Interviewer: The target is a PerC family transcriptional regulator from Escherichia: MITDKKAEELEQRGLWRRAAARWQELLLNYLQEDDRICIQRRIQHCLKRAKMKSQRATSPQLLASQSMTTCGSAVGE

The starting binder is a nanobody, numbered sequentially along its chain: DVQLQASGGGSVQAGGSLRLSCVASQNIFSLKSMGWYRQVPGSQRERVALIMGDLIALAGSVEGRFTISRDNAKNSIYLQMNNLKPEDSAVYYCRAEGSGSYWGQGTQVTVSS

Backbone model:
Amino acid sequence: MITDKKAEELEQRGLWRRAAARWQELLLNYLQEDDRICIQRRIQHCLKRAKMKSQRATSPQLLASQSMTTCGSAVGE
Amino acid sequence: DVQLQASGGGSVQAGGSLRLSCVASQNIFSLKSMGWYRQVPGSQRERVALIMGDLIALAGSVEGRFTISRDNAKNSIYLQMNNLKPEDSAVYYCRAEGSGSYWGQGTQVTVSS
């Protein structure tokens, strides 16, 4: 499980592009492979949410079904 | 060189709690990251927790039970371990990353069922 307070605050406010940028900035640090994979998945999730939010009303169910991406099944390193 | 002193280990029954402390010989603000690793004899060290700026990484096996925190004024990080299980028994090591990798002495944690 990876968390970042600044990125998660941006996500909670619906500021998905800013959240993606924060996660991208964290990739500049040296991290082990599992951490990098988890962050990359988080970036893709944020960019999807940003695209759907900017398109507005494409589908409320679609936005609801795209809840936060988890890294729980890839736990280890 | 950064020197790290880990403490707080001990014996506890399953369901119990322990708090590990790690004190660094210099300001931890200047370090890239700090964390906790654990090792059972015959196995490789595994990362339990990492703190790097505002980023926290926790192993899945300890998620919801362990919390890592930092106190810059005391040059320390902590591992709060709640709801301990026998599989958490190991030697716990503090690690810091700065100009190089630095390891503390281990502190034994033993959880009885």
């Amino acid at each position: 499980m990876i968390t970042d307070k600044k990125a998660e605050e941006l996500e909670q406010r619906g500021l998905w592009r800013r959240a993606a940028a924060r996660w991208q900035e964290l990739l500049l640090n040296y991290l082990q492979e599992d951490d990098r994979i988890c962050i990359q998945r988080r970036i893709q999730h944020c960019l999807k949410r940003a695209k759907m939010k900017s398109q507005r009303a494409t589908s409320p169910q679609l936005l609801a079904s795209q809840s936060m991406t988890t890294c729980g099944s890839a736990v280890g390193e | 060189d950064v020197q790290l002193q880990a403490s707080g280990g001990g014996s506890v029954q399953a369901g119990g709690s322990l708090r590990l402390s790690c004190v660094a010989s210099q300001n931890i603000f200047s370090l890239k990251s700090m964390g906790w690793y654990r090792q059972v004899p015959g196995s490789q060290r595994e990362r339990v927790a990492l703190i790097m700026g505002d980023l926290i990484a926790l192993a899945g096996s300890v998620e919801g039970r362990f919390t890592i925190s930092r106190d810059n004024a005391k040059n320390s990080i902590y591992l709060q371990m709640n709801n301990l299980k026998p599989e958490d028994s190991a030697v716990y090591y503090c690690r810091a990353e700065g100009s190089g990798s630095y390891w503390g002495q281990g502190t034994q944690v033993t959880v009885s069922s």

Where do they meet?

Designer: Mostly at the binder's CDR2. Its L55, I56 and L58 form backbone hydrogen bonds with the target's opening strand, M1 to D4, and its side chains reach the target's helices and the loop carrying N29 and L31. In the framework, R47 forms a salt bridge with target D35, and E63 touches target M1. All structures and outcomes here are predictions, and real binding may differ.

Interviewer: The first step is M52L with L58I. Binder M52 rests against target N29 and L31, and L58 against M1. Before I order it, is it predicted to hurt binding?

Designer: No, it's essentially neutral, so we keep the starting design. L52 touches N29 but loses L31, while I58 preserves both the packing and the backbone bond with M1. These similar hydrophobic side chains seem tolerated.

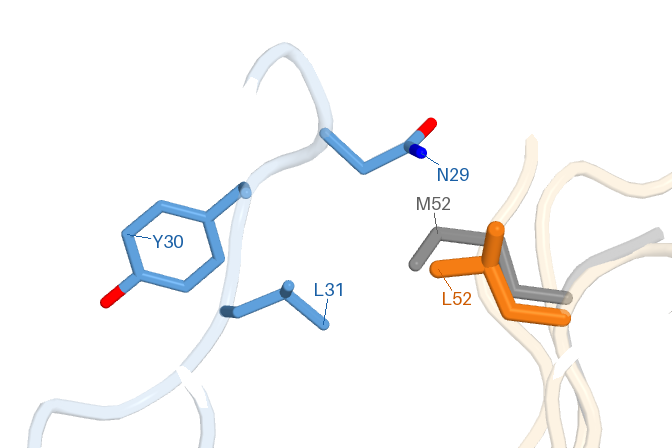
M52L beside target N29, Y30 and L31, with the old side chain gray, the new one orange and the target's residues blue. The close-ups each come from a single predicted structure, whose polar contacts are dashed; the text goes by what most predictions agree on, which may be fewer bonds.

Interviewer: Next come L50F, D54E and I56V, all in CDR2. L50 only grazes target L31 and D35. D54 forms a salt bridge with K6 but sits near the like-charged D4, and I56 bonds to T3. Is complex formation predicted to be favoured or disfavoured?

Designer: Favoured, and this becomes the best design so far. F50 settles against L31, and V56 keeps the backbone bond. E54 still touches K6, without the salt bridge or the close approach to D4. Better packing or less repulsion could explain it, but neither is isolated.

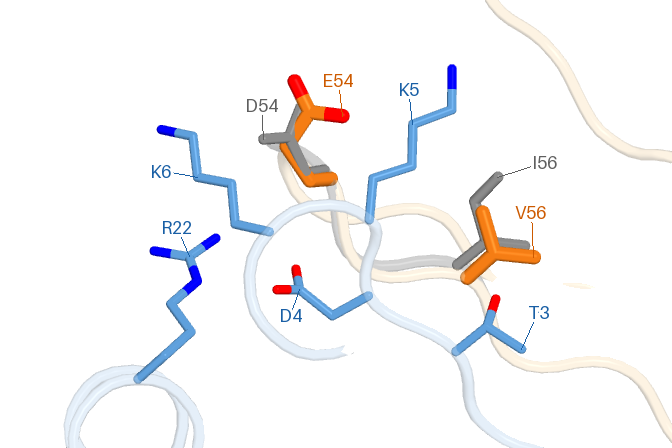
D54E and I56V near target T3, D4, K5 and K6.

Interviewer: Binder L55 nestles against target I2 and L26 and hydrogen-bonds to D4 through its backbone. Is predicted binding diminished in the L55N variant?

Designer: Yes, greatly, and no reliable complex emerges. A polar amide is probably a poor partner for those hydrophobic side chains. L55 stays.

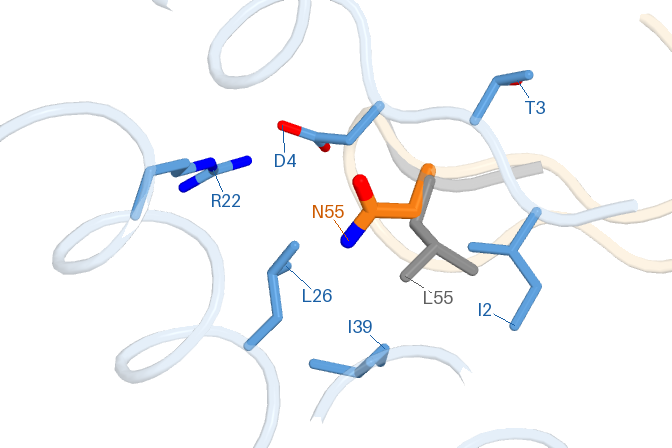
L55N laid onto the earlier design's pose, near target I2, D4 and L26.

Interviewer: Binder E54 touches target K6, and V56 bonds to T3. Would you expect E54R with V56Y to hurt binding?

Designer: Yes, predicted binding suffers badly, so we drop both. The binder's placement becomes uncertain. Arginine might repel the target's K5 and K6, or tyrosine might crowd the strand.

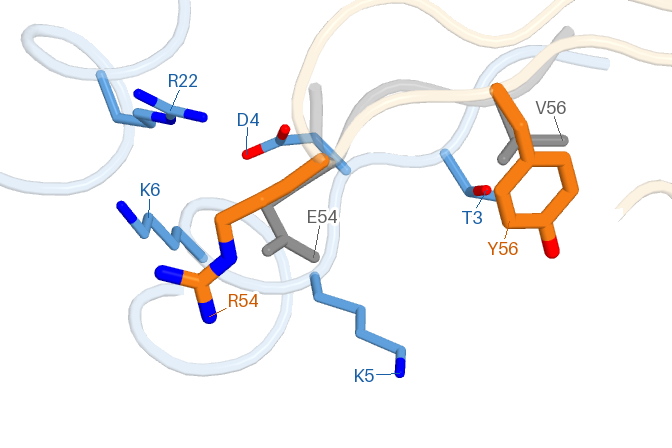
E54R and V56Y laid onto the earlier design's pose, near target T3, K5 and K6.

Interviewer: Binder A57 lies against target I2. Does the model favour or disfavour the complex with A57Y?

Designer: It strongly disfavours it, and finds no convincing arrangement. There may be no room for a ring so close to the paired strands. Alanine stays.

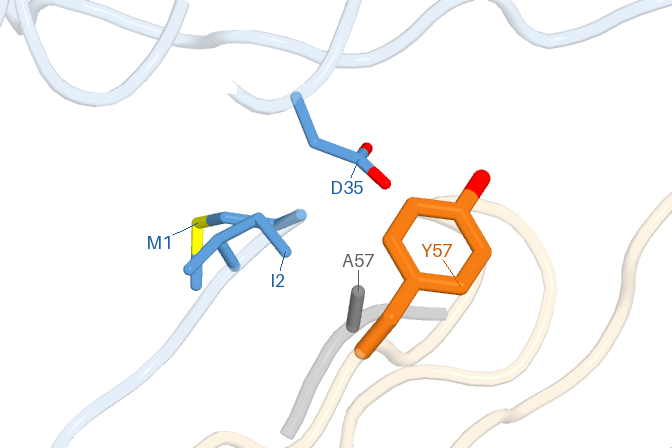
A57Y near target M1, I2 and D35.

Interviewer: Now L55T with L58P. L55 contacts target I2, L26 and D4, and L58 bonds to M1. Is predicted binding diminished?

Designer: Yes, severely, with no dependable binding position, so neither is kept. Threonine offers less hydrophobic surface, and proline lacks the backbone NH used in strand pairing. Either could be responsible.

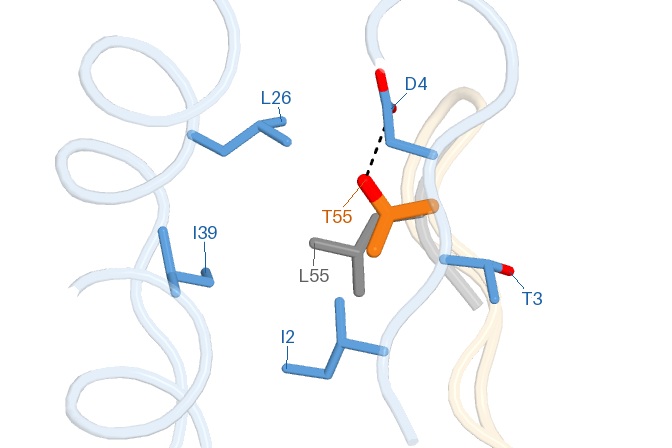
L55T near target I2, D4 and L26.

Interviewer: The same two leucines, along the target's opening strand, now become L55V and L58Y. Before I order that, is it expected to hurt?

Designer: Yes, predicted binding suffers greatly, and both leucines stay. V55 touches I2, D4 and L26 but loses the hydrogen bond to D4. Y58 keeps its bond to M1, and V56 gains one to T3. Valine may fit poorly, though this step can't separate it from the tyrosine.

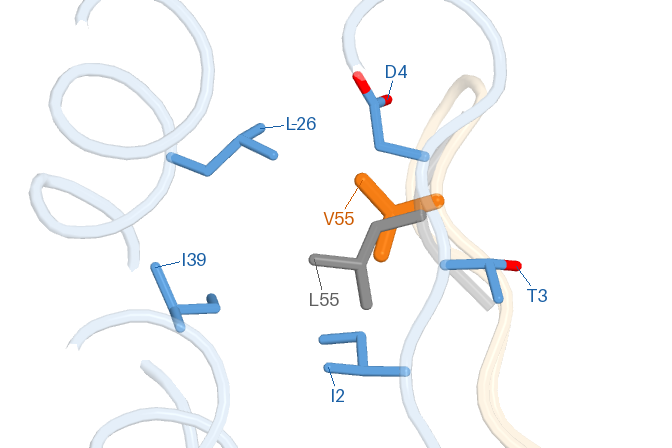
L55V near target I2, D4, L26 and I39.

Interviewer: Back at binder E54, beside target K6, and V56, paired with T3: is predicted complex formation favoured or disfavoured by E54Y with V56I?

Designer: Favoured, giving a new best design so far. Y54 lies against both K5 and K6 and adds a backbone bond with K5, while I56 keeps the bond with T3. A ring can cover the hydrocarbon stems of lysines, and the extra bond may extend the pairing, though isoleucine could contribute too.

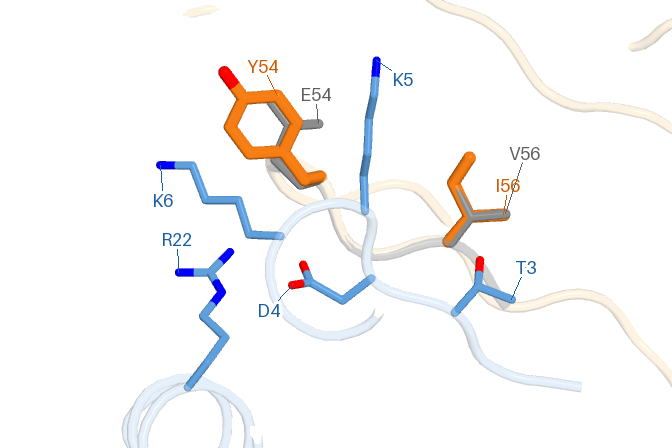
E54Y and V56I near target T3, K5 and K6.

Interviewer: Binder L58 has both a backbone bond and packing with target M1. Is predicted binding diminished by L58I alone?

Designer: No, it is about the same, and we keep leucine. I58 retains the bond but loses the packing, which suggests that this packing matters little.

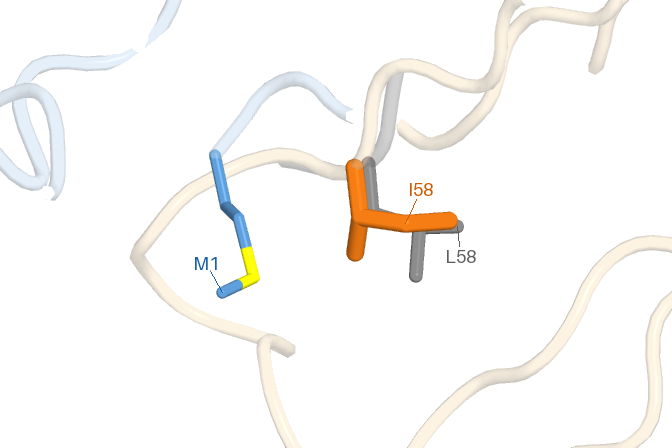
L58I beside target M1.

Interviewer: What about L55V alone, replacing the leucine that meets target I2, L26 and D4? Should I expect it to hurt?

Designer: Yes, predicted binding suffers heavily, so L55 stays. Valine still touches all three, and I56 gains a bond to T3, but the D4 bond goes, and binder F50 and M52 both lose target L31. The shorter, branched side chain may shift how the whole loop sits.

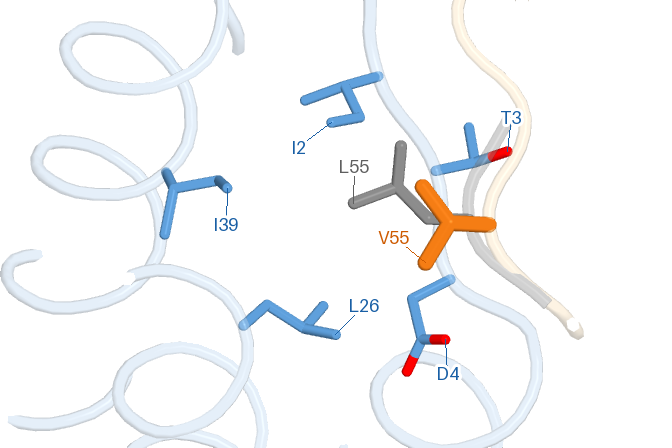
L55V near target I2, T3, D4 and L26.

Interviewer: Binder F50 leans on target L31. Is the modelled complex favoured or disfavoured by F50I?

Designer: Strongly disfavoured, so we keep F50. Isoleucine makes no lasting contact with the target. It is hydrophobic too, but apparently lacks the ring's reach.

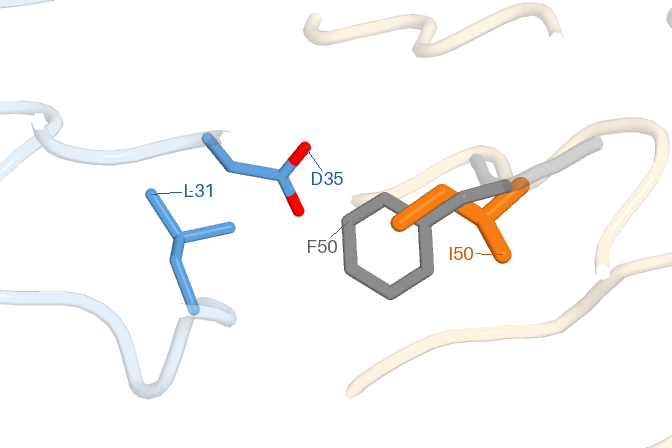
F50I near target L31 and D35.

Interviewer: Binder M52 covers target N29 and L31, and I56 pairs with T3. Is predicted binding diminished with M52E and I56S?

Designer: Yes, sharply, and both are discarded. The model can't place the binder with confidence. A charge beside L31 may be costly, and serine is less inclined to form a strand than isoleucine.

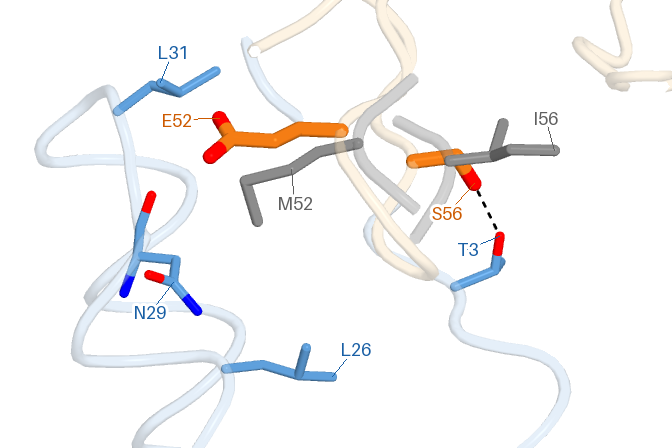
M52E and I56S near target T3, N29 and L31.

Interviewer: The next step combines F50Y, Y54M and I56Y, whose present residues meet target L31, the K5 and K6 pair, and T3, respectively. Before I order it, is it predicted to hurt?

Designer: Yes, a great deal, and none carries forward. With no trustworthy complex, the cause is unclear. Tyrosine at 56 has now appeared in two poor variants, but never alone.

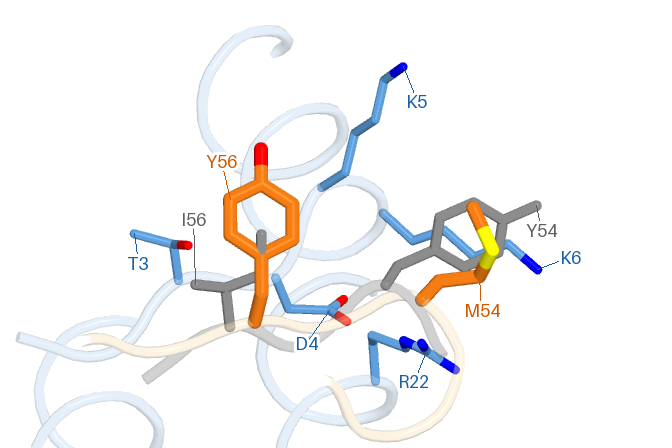
Y54M and I56Y laid onto the earlier design's pose, near target T3, K5 and K6.

Interviewer: Take L55W, I56T and L58I. Those binder positions bond to target D4, T3 and M1, and L55 also touches I2 and L26. Is predicted complex formation favoured or disfavoured?

Designer: Heavily disfavoured, with no settled arrangement, so we drop them. L58I was neutral alone, which points toward the other two. Tryptophan may be too bulky, or threonine may suit 56 poorly.

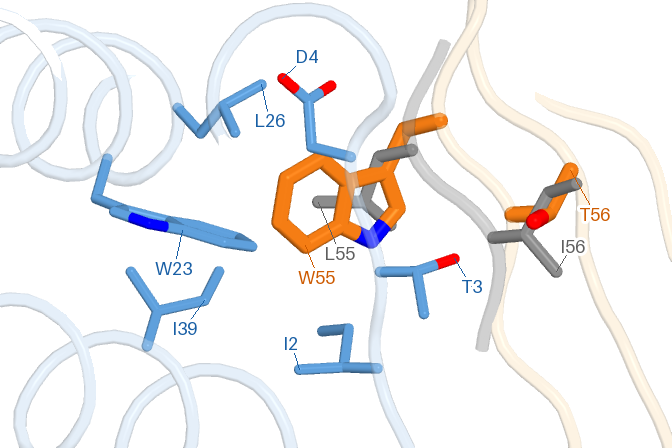
L55W and I56T laid onto the earlier design's pose, near target I2, T3, W23 and L26.

Interviewer: Then L55F, again replacing the leucine against target I2 and L26, with its bond to D4. Is predicted binding diminished?

Designer: No; it is enhanced, making this the best design so far. F55 keeps those contacts and also reaches W23, D35 and I39, although binder A57 loses touch with I2. The ring seems to fill a largely hydrophobic pocket that leucine only partly occupied.

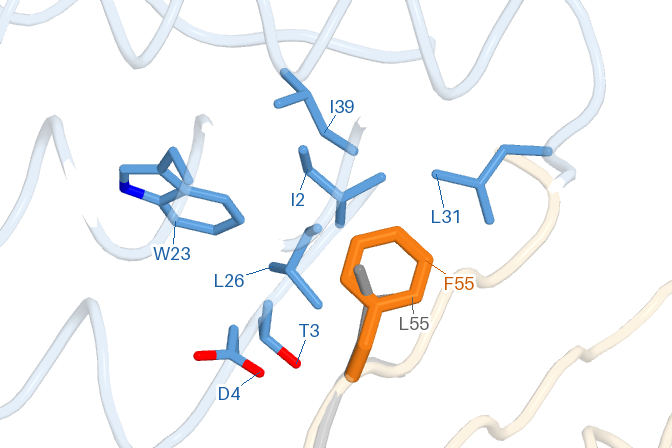
L55F among target I2, W23, L26 and I39.

Interviewer: Now F50L, F55M and I56T. F50 touches target L31, F55 occupies that pocket, and I56 pairs with T3. Would you expect these to hurt binding?

Designer: Yes, predicted binding suffers greatly, and none is kept. L50 merely brushes D35, M55 misses W23, D35 and I39, and binder L58 loses its packing with M1. T56 adds a hydrogen bond to T3, but that probably can't make up for losing both rings.

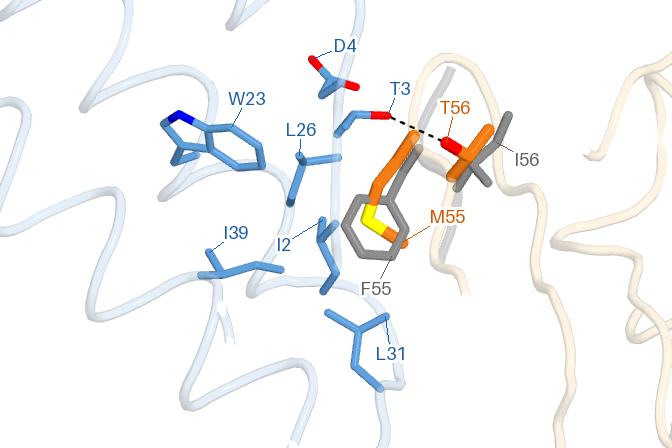
F55M and I56T near target I2, T3, W23 and L26.

Interviewer: Which design is best overall?

Designer: The one from the L55F step. It differs from the start by L50F, D54Y and L55F, and is predicted to bind far better, with a confidently modelled interface.

Its sequence is: DVQLQASGGGSVQAGGSLRLSCVASQNIFSLKSMGWYRQVPGSQRERVAFIMGYFIALAGSVEGRFTISRDNAKNSIYLQMNNLKPEDSAVYYCRAEGSGSYWGQGTQVTVSS

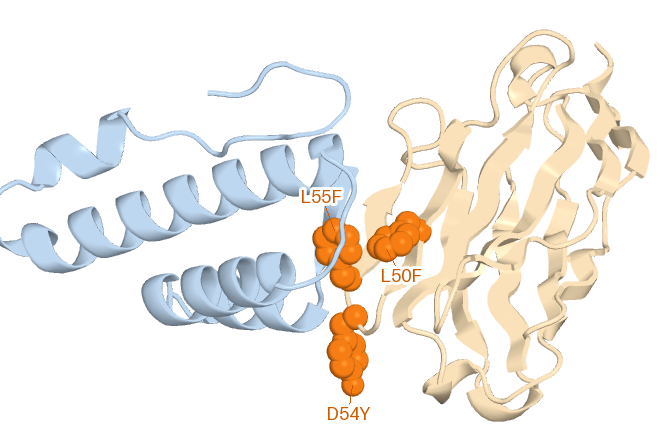
The final complex, with the target pale blue, the binder pale orange and the side chains that differ from the start as orange spheres.

Interviewer: So what does this target want from a binder?

Designer: The predictions favour a CDR2 that pairs with the target's backbone from M1 to K5, anchored by three rings: F55 in the pocket of I2, W23, L26 and I39, F50 against L31, and Y54 across K5 and K6. They favour a small residue at 57, and accommodate isoleucine or valine at 56 and leucine or isoleucine at 58. Binder M52 covers target N29 and L31, while R47 touches Q32 and keeps its salt bridge with D35.

They argue against asparagine or valine at 55, isoleucine at 50 and tyrosine at 57. Arginine at 54, glutamate at 52, tryptophan at 55, proline at 58, and tyrosine, serine or threonine at 56 also look risky, though each appears only alongside other substitutions.